Editing a minibinder against a molybdopterin synthase sulfur carrier subunit

The target was the molybdopterin synthase sulfur carrier subunit of a Chloroflexota bacterium: MKVRVLYFAQLAEIVGLREEIFDLEPGATTGLLFRRIGIDHPGVGELKGSLRLALNCQFVNDSEPLSDGDEFALIPPVSGG

The starting design was an 89-residue minibinder: PPSPAEQAERDRVMKQFETFMLQALEGPNLDPLMDFVRRRLRADGVPVDDDESDDELVDAFKEVQLDDPEEQKGYKRQFETAKRIVKNQ

The two are predicted to dock like this:
Amino acid sequence: MKVRVLYFAQLAEIVGLREEIFDLEPGATTGLLFRRIGIDHPGVGELKGSLRLALNCQFVNDSEPLSDGDEFALIPPVSGG
Amino acid sequence: PPSPAEQAERDRVMKQFETFMLQALEGPNLDPLMDFVRRRLRADGVPVDDDESDDELVDAFKEVQLDDPEEQKGYKRQFETAKRIVKNQ
């Protein structure tokens, strides 16, 4: 399944992209996706615990199931500006 | 093409936009972000109509500050997502 990841503010600078498509196994969660992101982009992984997560425009934790076509947003704290 | 000084100013403006967007995501609404957008449009000589929607204002703002359509598209998606997150709260 394909999930679109959005990188807000300084996360886009760390990644070099404002958005990215990940291909995931069925049954993947937001936590699994975040770990995949951290492997590809260690600077994002280092911010675990500081980031807010949103799935389809709703704040979620790292245990939310993903579906094909979902949008997953990573939102850093304001002071990281 | 913008001079290096103009590009630096546009970069500063876009970082301010991002900061206001992150602040809006803490709630309760988009008003500080939209106030910033209106102020910047007026400073750039773009007329601001009281009847224009937030989407129309952000579209105009991005056209003034960004030359790259892919950057405009990326910021537009982030604004739409932020707007919906704030509404869902």

All structures and binding outcomes here were computed by a prediction model, and none was measured.

The site combined a largely nonpolar surface, including target L6, F8, A9, F59, I75 and V78, with a charged edge formed by R4, E13, R18 and E19. The binder met it with its first and fourth helices. Each variant was made from the current lead, initially the starting design, and compared with it.

The first variant changed L to I at position 25, and its predicted binding was better than that of the starting design. This first-helix leucine had rested on target F8 and I75, with a backbone hydrogen bond to R52. Isoleucine gave up that bond but added target F59, while binder L22 gained contact with F8. Branching nearer the backbone probably suited this nonpolar patch. The variant became the current lead.

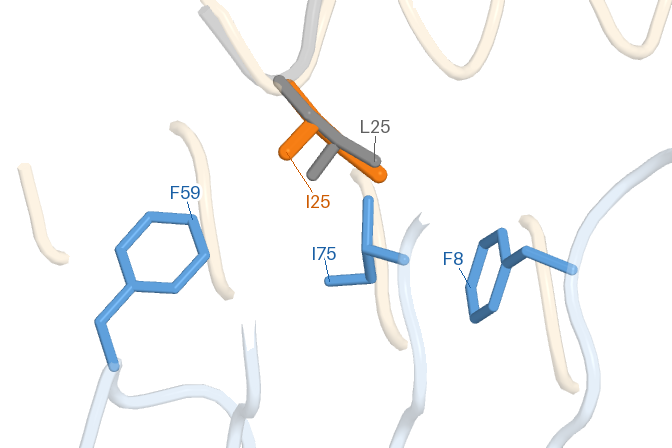
L to I at position 25 beside target F8, F59 and I75, with the old side chain in gray, the new one in orange and target residues in blue. The close-ups each come from a single predicted structure, whose polar contacts are dashed; some don't hold up in repeat predictions, and the text doesn't count them.

With T to D at position 81 and N to G at position 88, the next variant was expected to bind far more weakly. In the fourth helix, T81 had lain against target L6, F8 and C57 and hydrogen-bonded to target E71, while N88 bonded to the backbone of C57. The model could not place the variant reliably. Aspartate may have been repelled by target E71, and glycine both removes a bonding side chain and tends to loosen helices.

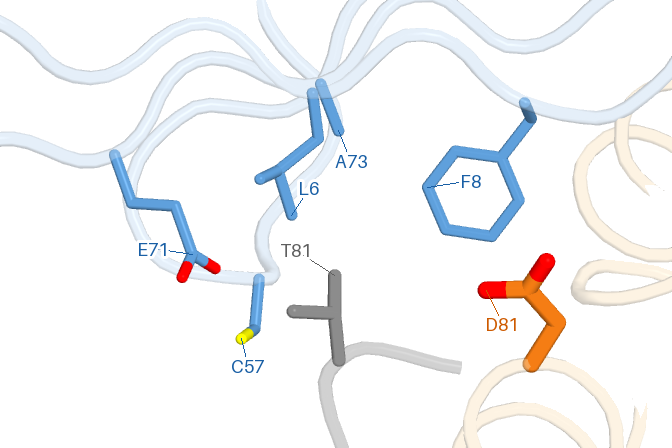
T to D at position 81, laid onto the earlier design's pose, with target L6, F8, C57, E71 and A73.

For Y to V at position 75 with Q to M at position 78, the prediction was a large loss. Valine scarcely reached target R18, which the tyrosine had both leaned on and hydrogen-bonded. Methionine touched target L6 and F8 but could not reproduce glutamine's hydrogen bond to the Y7 backbone. Nonpolar contact apparently made a poor substitute for these bonds, though either edit could have been responsible.

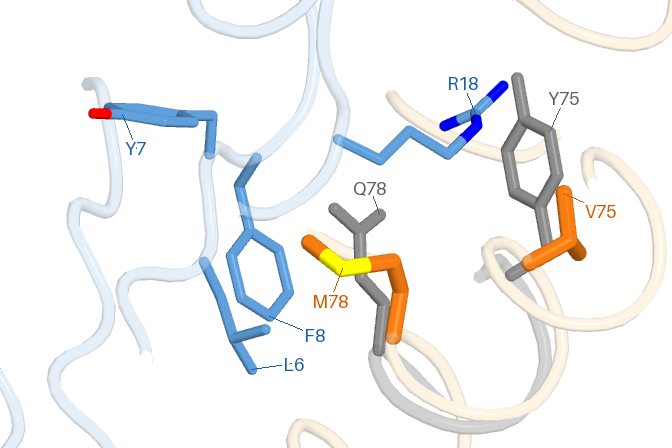
Q to M at position 78 and Y to V at position 75, with target L6, Y7, F8 and R18.

Combining Q to M at position 23 with I to F at position 85 underperformed the current lead in the model. Methionine kept glutamine's contact with target V78. Phenylalanine retained target C57 and F59 and added A54 and I75, but binder I25 lost F59, and binder E26 moved from V78 to R52. The ring may have crowded its neighbors.

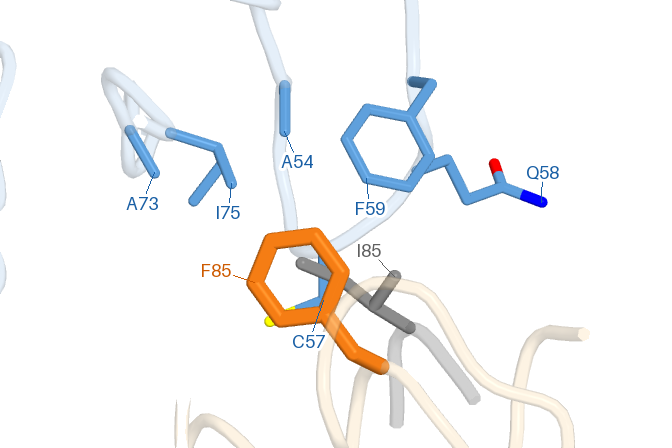
I to F at position 85, with target A54, C57, F59 and I75.

The binder carrying K to R at position 15 and K to L at position 62 showed a gain in predicted affinity. The contacts did not explain it. K15's salt bridge to target E13 disappeared, as did the one between binder E71 and target R18, and position 62, in the third helix, had no stable contact before or after. Both edits entered the current lead.

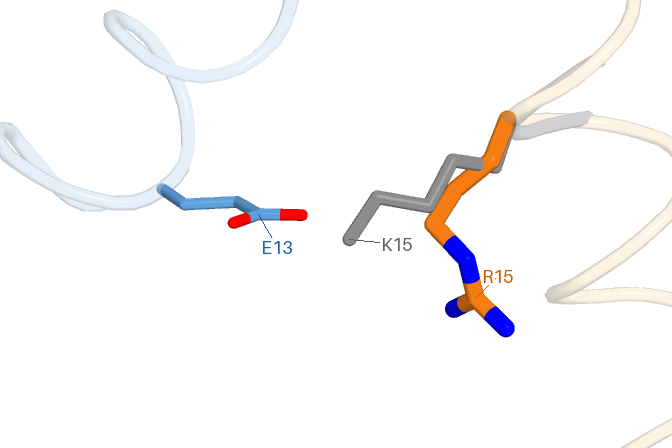
K to R at position 15, with target E13.

After G to Q at position 74 and Q to Y at position 89, modelled binding was on par with the current lead. Where glycine had only grazed target R18, glutamine lay against R18 and E19. At the binder's end, however, tyrosine lost the contact Q89 had made with target F59. A gain and a loss may have cancelled, and neither edit was kept.

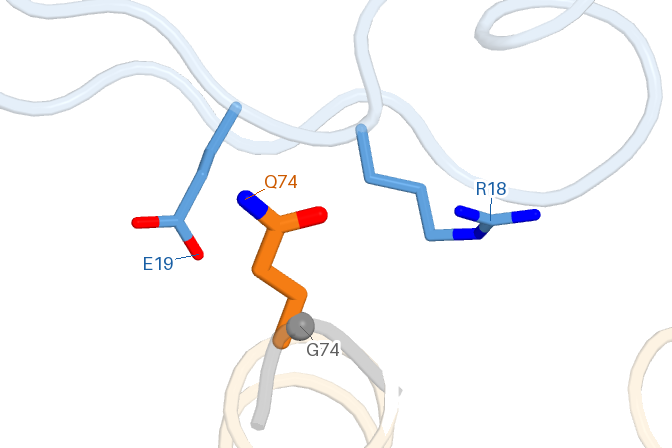
G to Q at position 74, with target R18 and E19.

A variant with E to K at position 26 was expected to bind about as well as the current lead. Both side chains only brushed target R52 and V78, which probably explains why reversing the charge mattered so little. E26 stayed.

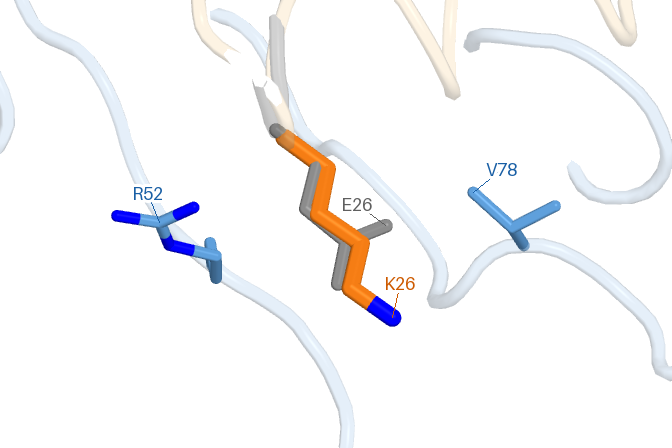
E to K at position 26, with target R52 and V78.

For L to E at position 22, the computed result was a large loss. Leucine had nestled among target F8, A9, P76 and V78, whereas glutamate touched only A9. This single edit showed the position's importance: a carboxylate is costly to remove from water, and these nonpolar neighbors offered little in return.

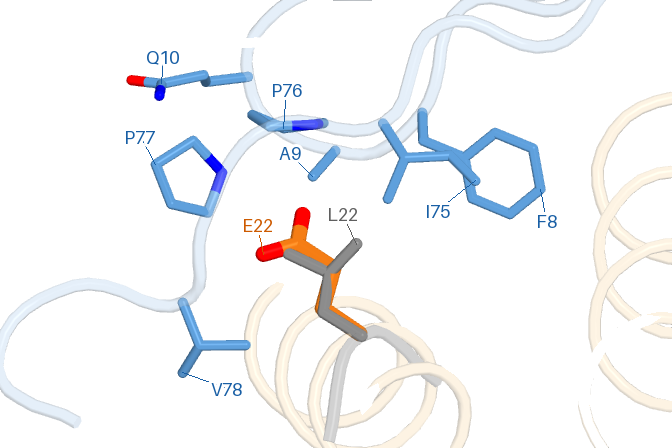
L to E at position 22, with target F8, A9, P76 and V78.

Pairing L to I at position 22 with Y to R at position 75 fell short of the current lead in predicted binding. Isoleucine held target F8 and V78 but lost A9 and P76. Arginine still lay against target R18, but replaced a hydrogen bond with adjacent positive charges. Poorer fit and repulsion were both plausible causes.

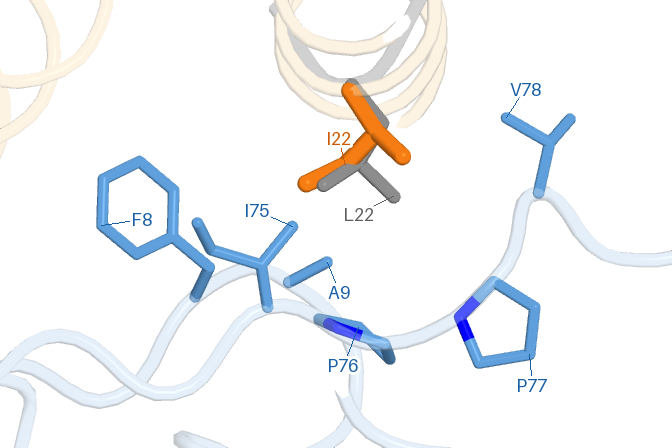
L to I at position 22, with target F8, A9, P76 and V78.

With L to V at position 22 and R to W at position 77, predicted affinity dropped sharply. The shorter valine reached target P76 and V78 but no longer F8 or A9. Tryptophan spread over target R4, L6, E19 and E71, yet could not form arginine's salt bridge to E19. Its broad contact apparently did not repay what the two edits removed.

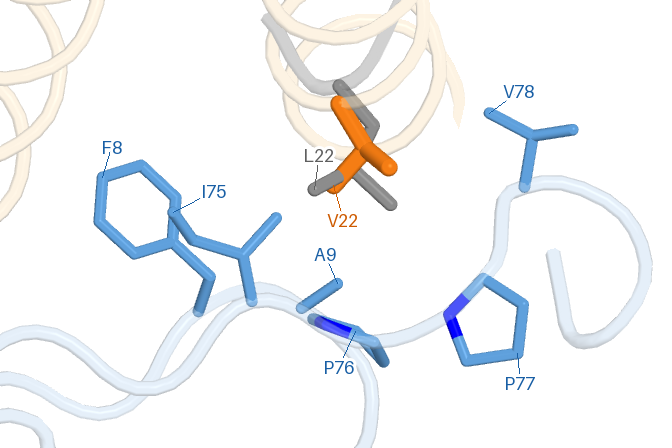
L to V at position 22, with target F8, A9, P76 and V78.

Following E to Q at position 52 and E to L at position 80, computed binding matched the current lead. Neither position, one in a loop and one in the fourth helix, engaged the target steadily before or after, so their charges seemed dispensable. The edits were set aside.

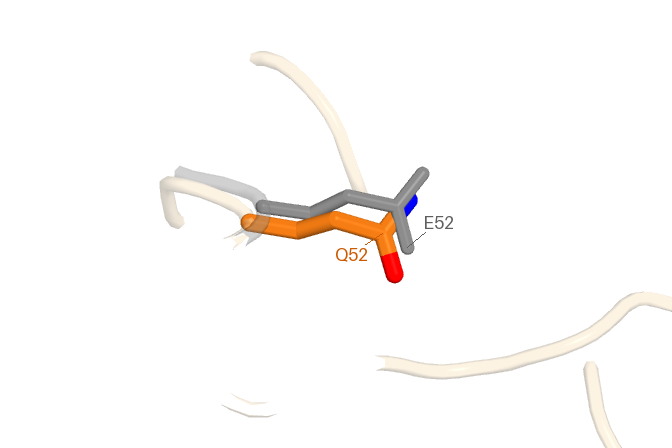
E to Q at position 52, with no target residue close enough to draw.

The variant with G to Q at position 74 and K to E at position 87 was predicted to bind more strongly. This time Q74 hydrogen-bonded to target R18 as well as lying against R18 and E19. Binder E71 regained its salt bridge to R18, while binder E18 lost its own. Position 87 made no lasting contact with either side chain. The new bond was a plausible contributor, but Q74 had brought no net gain alongside Y89 and was never tested alone. Both edits joined the current lead.

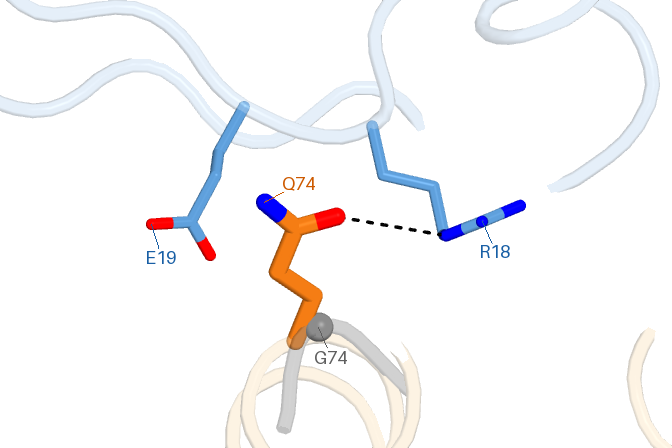
G to Q at position 74, with target R18 and E19.

For Q to Y at position 23, the model indicated essentially no change. Tyrosine rested on target V78 just as glutamine had, so the larger ring apparently found nothing more to grip. Q23 remained.

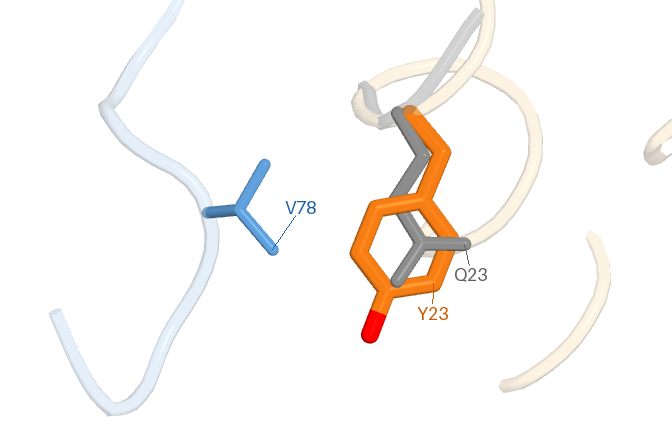
Q to Y at position 23, with target V78.

Changing E to Q at position 71 and Q to D at position 74 left the binder behind the current lead in predicted binding. Neutral Q71 lost the salt bridge to target R18. D74 lost the hydrogen bond to R18 and put a negative charge beside target E19. Binder E18 recovered its bridge to R18, but apparently could not compensate.

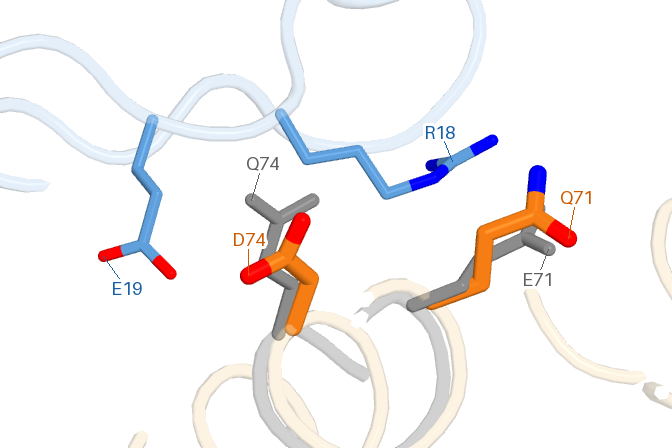
Q to D at position 74 and E to Q at position 71, with target R18 and E19.

The binder with Q to L at position 23 and Q to Y at position 78 showed a loss of modelled affinity. Leucine preserved the contact with target V78. Tyrosine still bonded to the target Y7 backbone and touched F8, adding packing against Y7 and R18, while binder M21 slipped off F8. Bulk at position 78 may have disturbed the fit, though the contacts gave no clear answer.

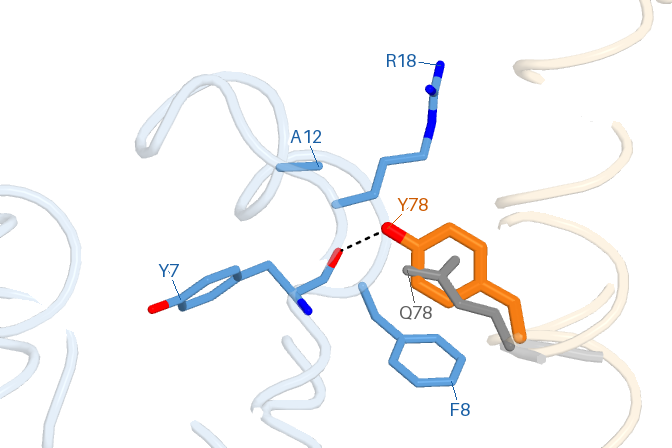
Q to Y at position 78, with target Y7, F8, A12 and R18.

After E to M at position 52, predicted binding was level with the current lead. Like glutamate and glutamine before it, methionine in this loop found no stable partner on the target, and it was not kept.

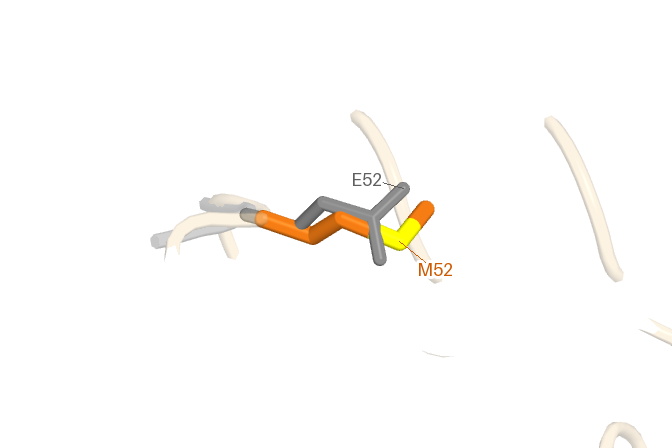
E to M at position 52, with no target residue close enough to draw.

A variant with I to T at position 85 was expected to bind much like the current lead. Threonine kept target F59 but gave up A54 and C57, suggesting that those contacts contributed little or were offset as binder R77 reached target E71. I85 was retained.

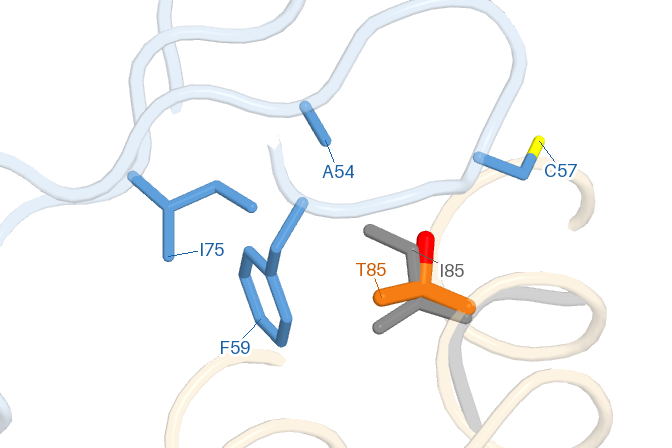
I to T at position 85, with target A54, C57, F59 and I75.

For R to H at position 15 with L to M at position 22, the forecast was a loss. Histidine gave up arginine's marginal contact with target E13. Methionine kept target F8, A9 and P76 but traded V78 for I75, and nearby binder E18 and Q23 lost A9 and V78, respectively. The unbranched side chain may have seated the first helix less well.

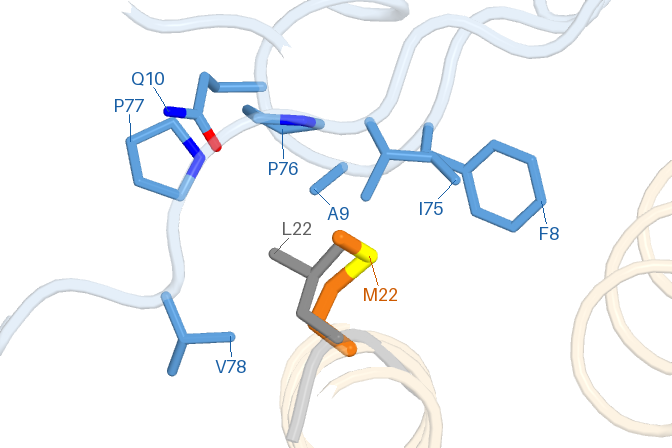
L to M at position 22, with target F8, A9, I75, P76 and V78.

With L to F at position 22 and R to K at position 77, the binder fell far below the current lead in the model, and no reliable bound arrangement emerged. Phenylalanine may have been too bulky for leucine's niche between target F8 and V78. Lysine kept the positive charge but may not have reproduced arginine's packing and salt bridge at target E19.

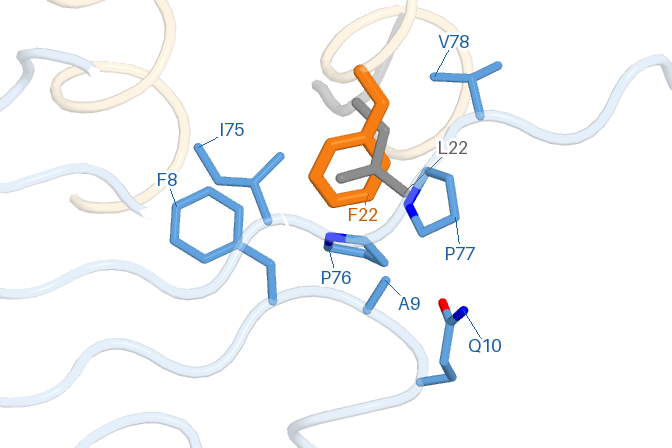
L to F at position 22, with target F8, A9, P76 and V78.

The best design overall carried five edits: K to R at position 15, L to I at position 25, K to L at position 62, G to Q at position 74 and K to E at position 87. It was predicted to bind far better than the starting design, with a confidently modelled interface.

Its sequence was: PPSPAEQAERDRVMRQFETFMLQAIEGPNLDPLMDFVRRRLRADGVPVDDDESDDELVDAFLEVQLDDPEEQKQYKRQFETAKRIVENQ

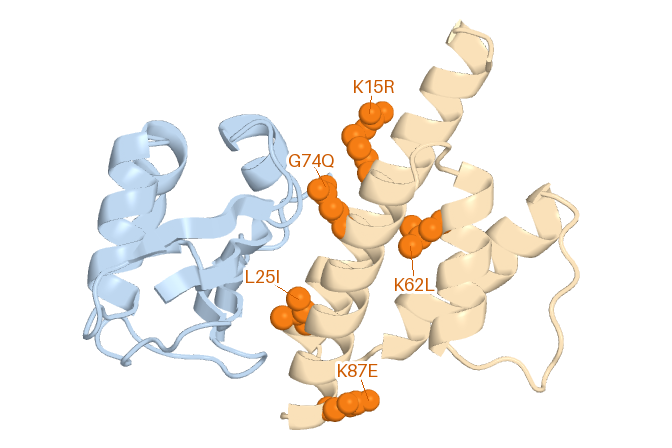
The final complex, with the target in pale blue, the binder in pale orange and side chains that differ from the start as orange spheres.

On the first helix, the predictions favored nonpolar side chains of the right shape: isoleucine at position 25 against target F59 and I75, and leucine at position 22 among target F8, A9, P76 and V78. Every variant replacing L22 fared worse, although only glutamate was tested alone.

On the fourth helix, they favored specific polar partners, on evidence from paired edits. Binder E71, Q74 and Y75 surrounded target R18, binder R77 bridged to target E19, and binder T81 hydrogen-bonded to target E71. Binder Q78 and N88 bonded to the target backbone at Y7 and C57. Binder positions 23, 26, 52 and 85 each tolerated a single edit, though none of those helped.

The predictions argued against charge at position 22 and, less directly, against arginine at 75, aspartate at 74 or 81, and aromatic bulk at 22, 77, 78 or 85. They favored a close nonpolar fit with its surrounding hydrogen bonds intact over simply touching more of the target.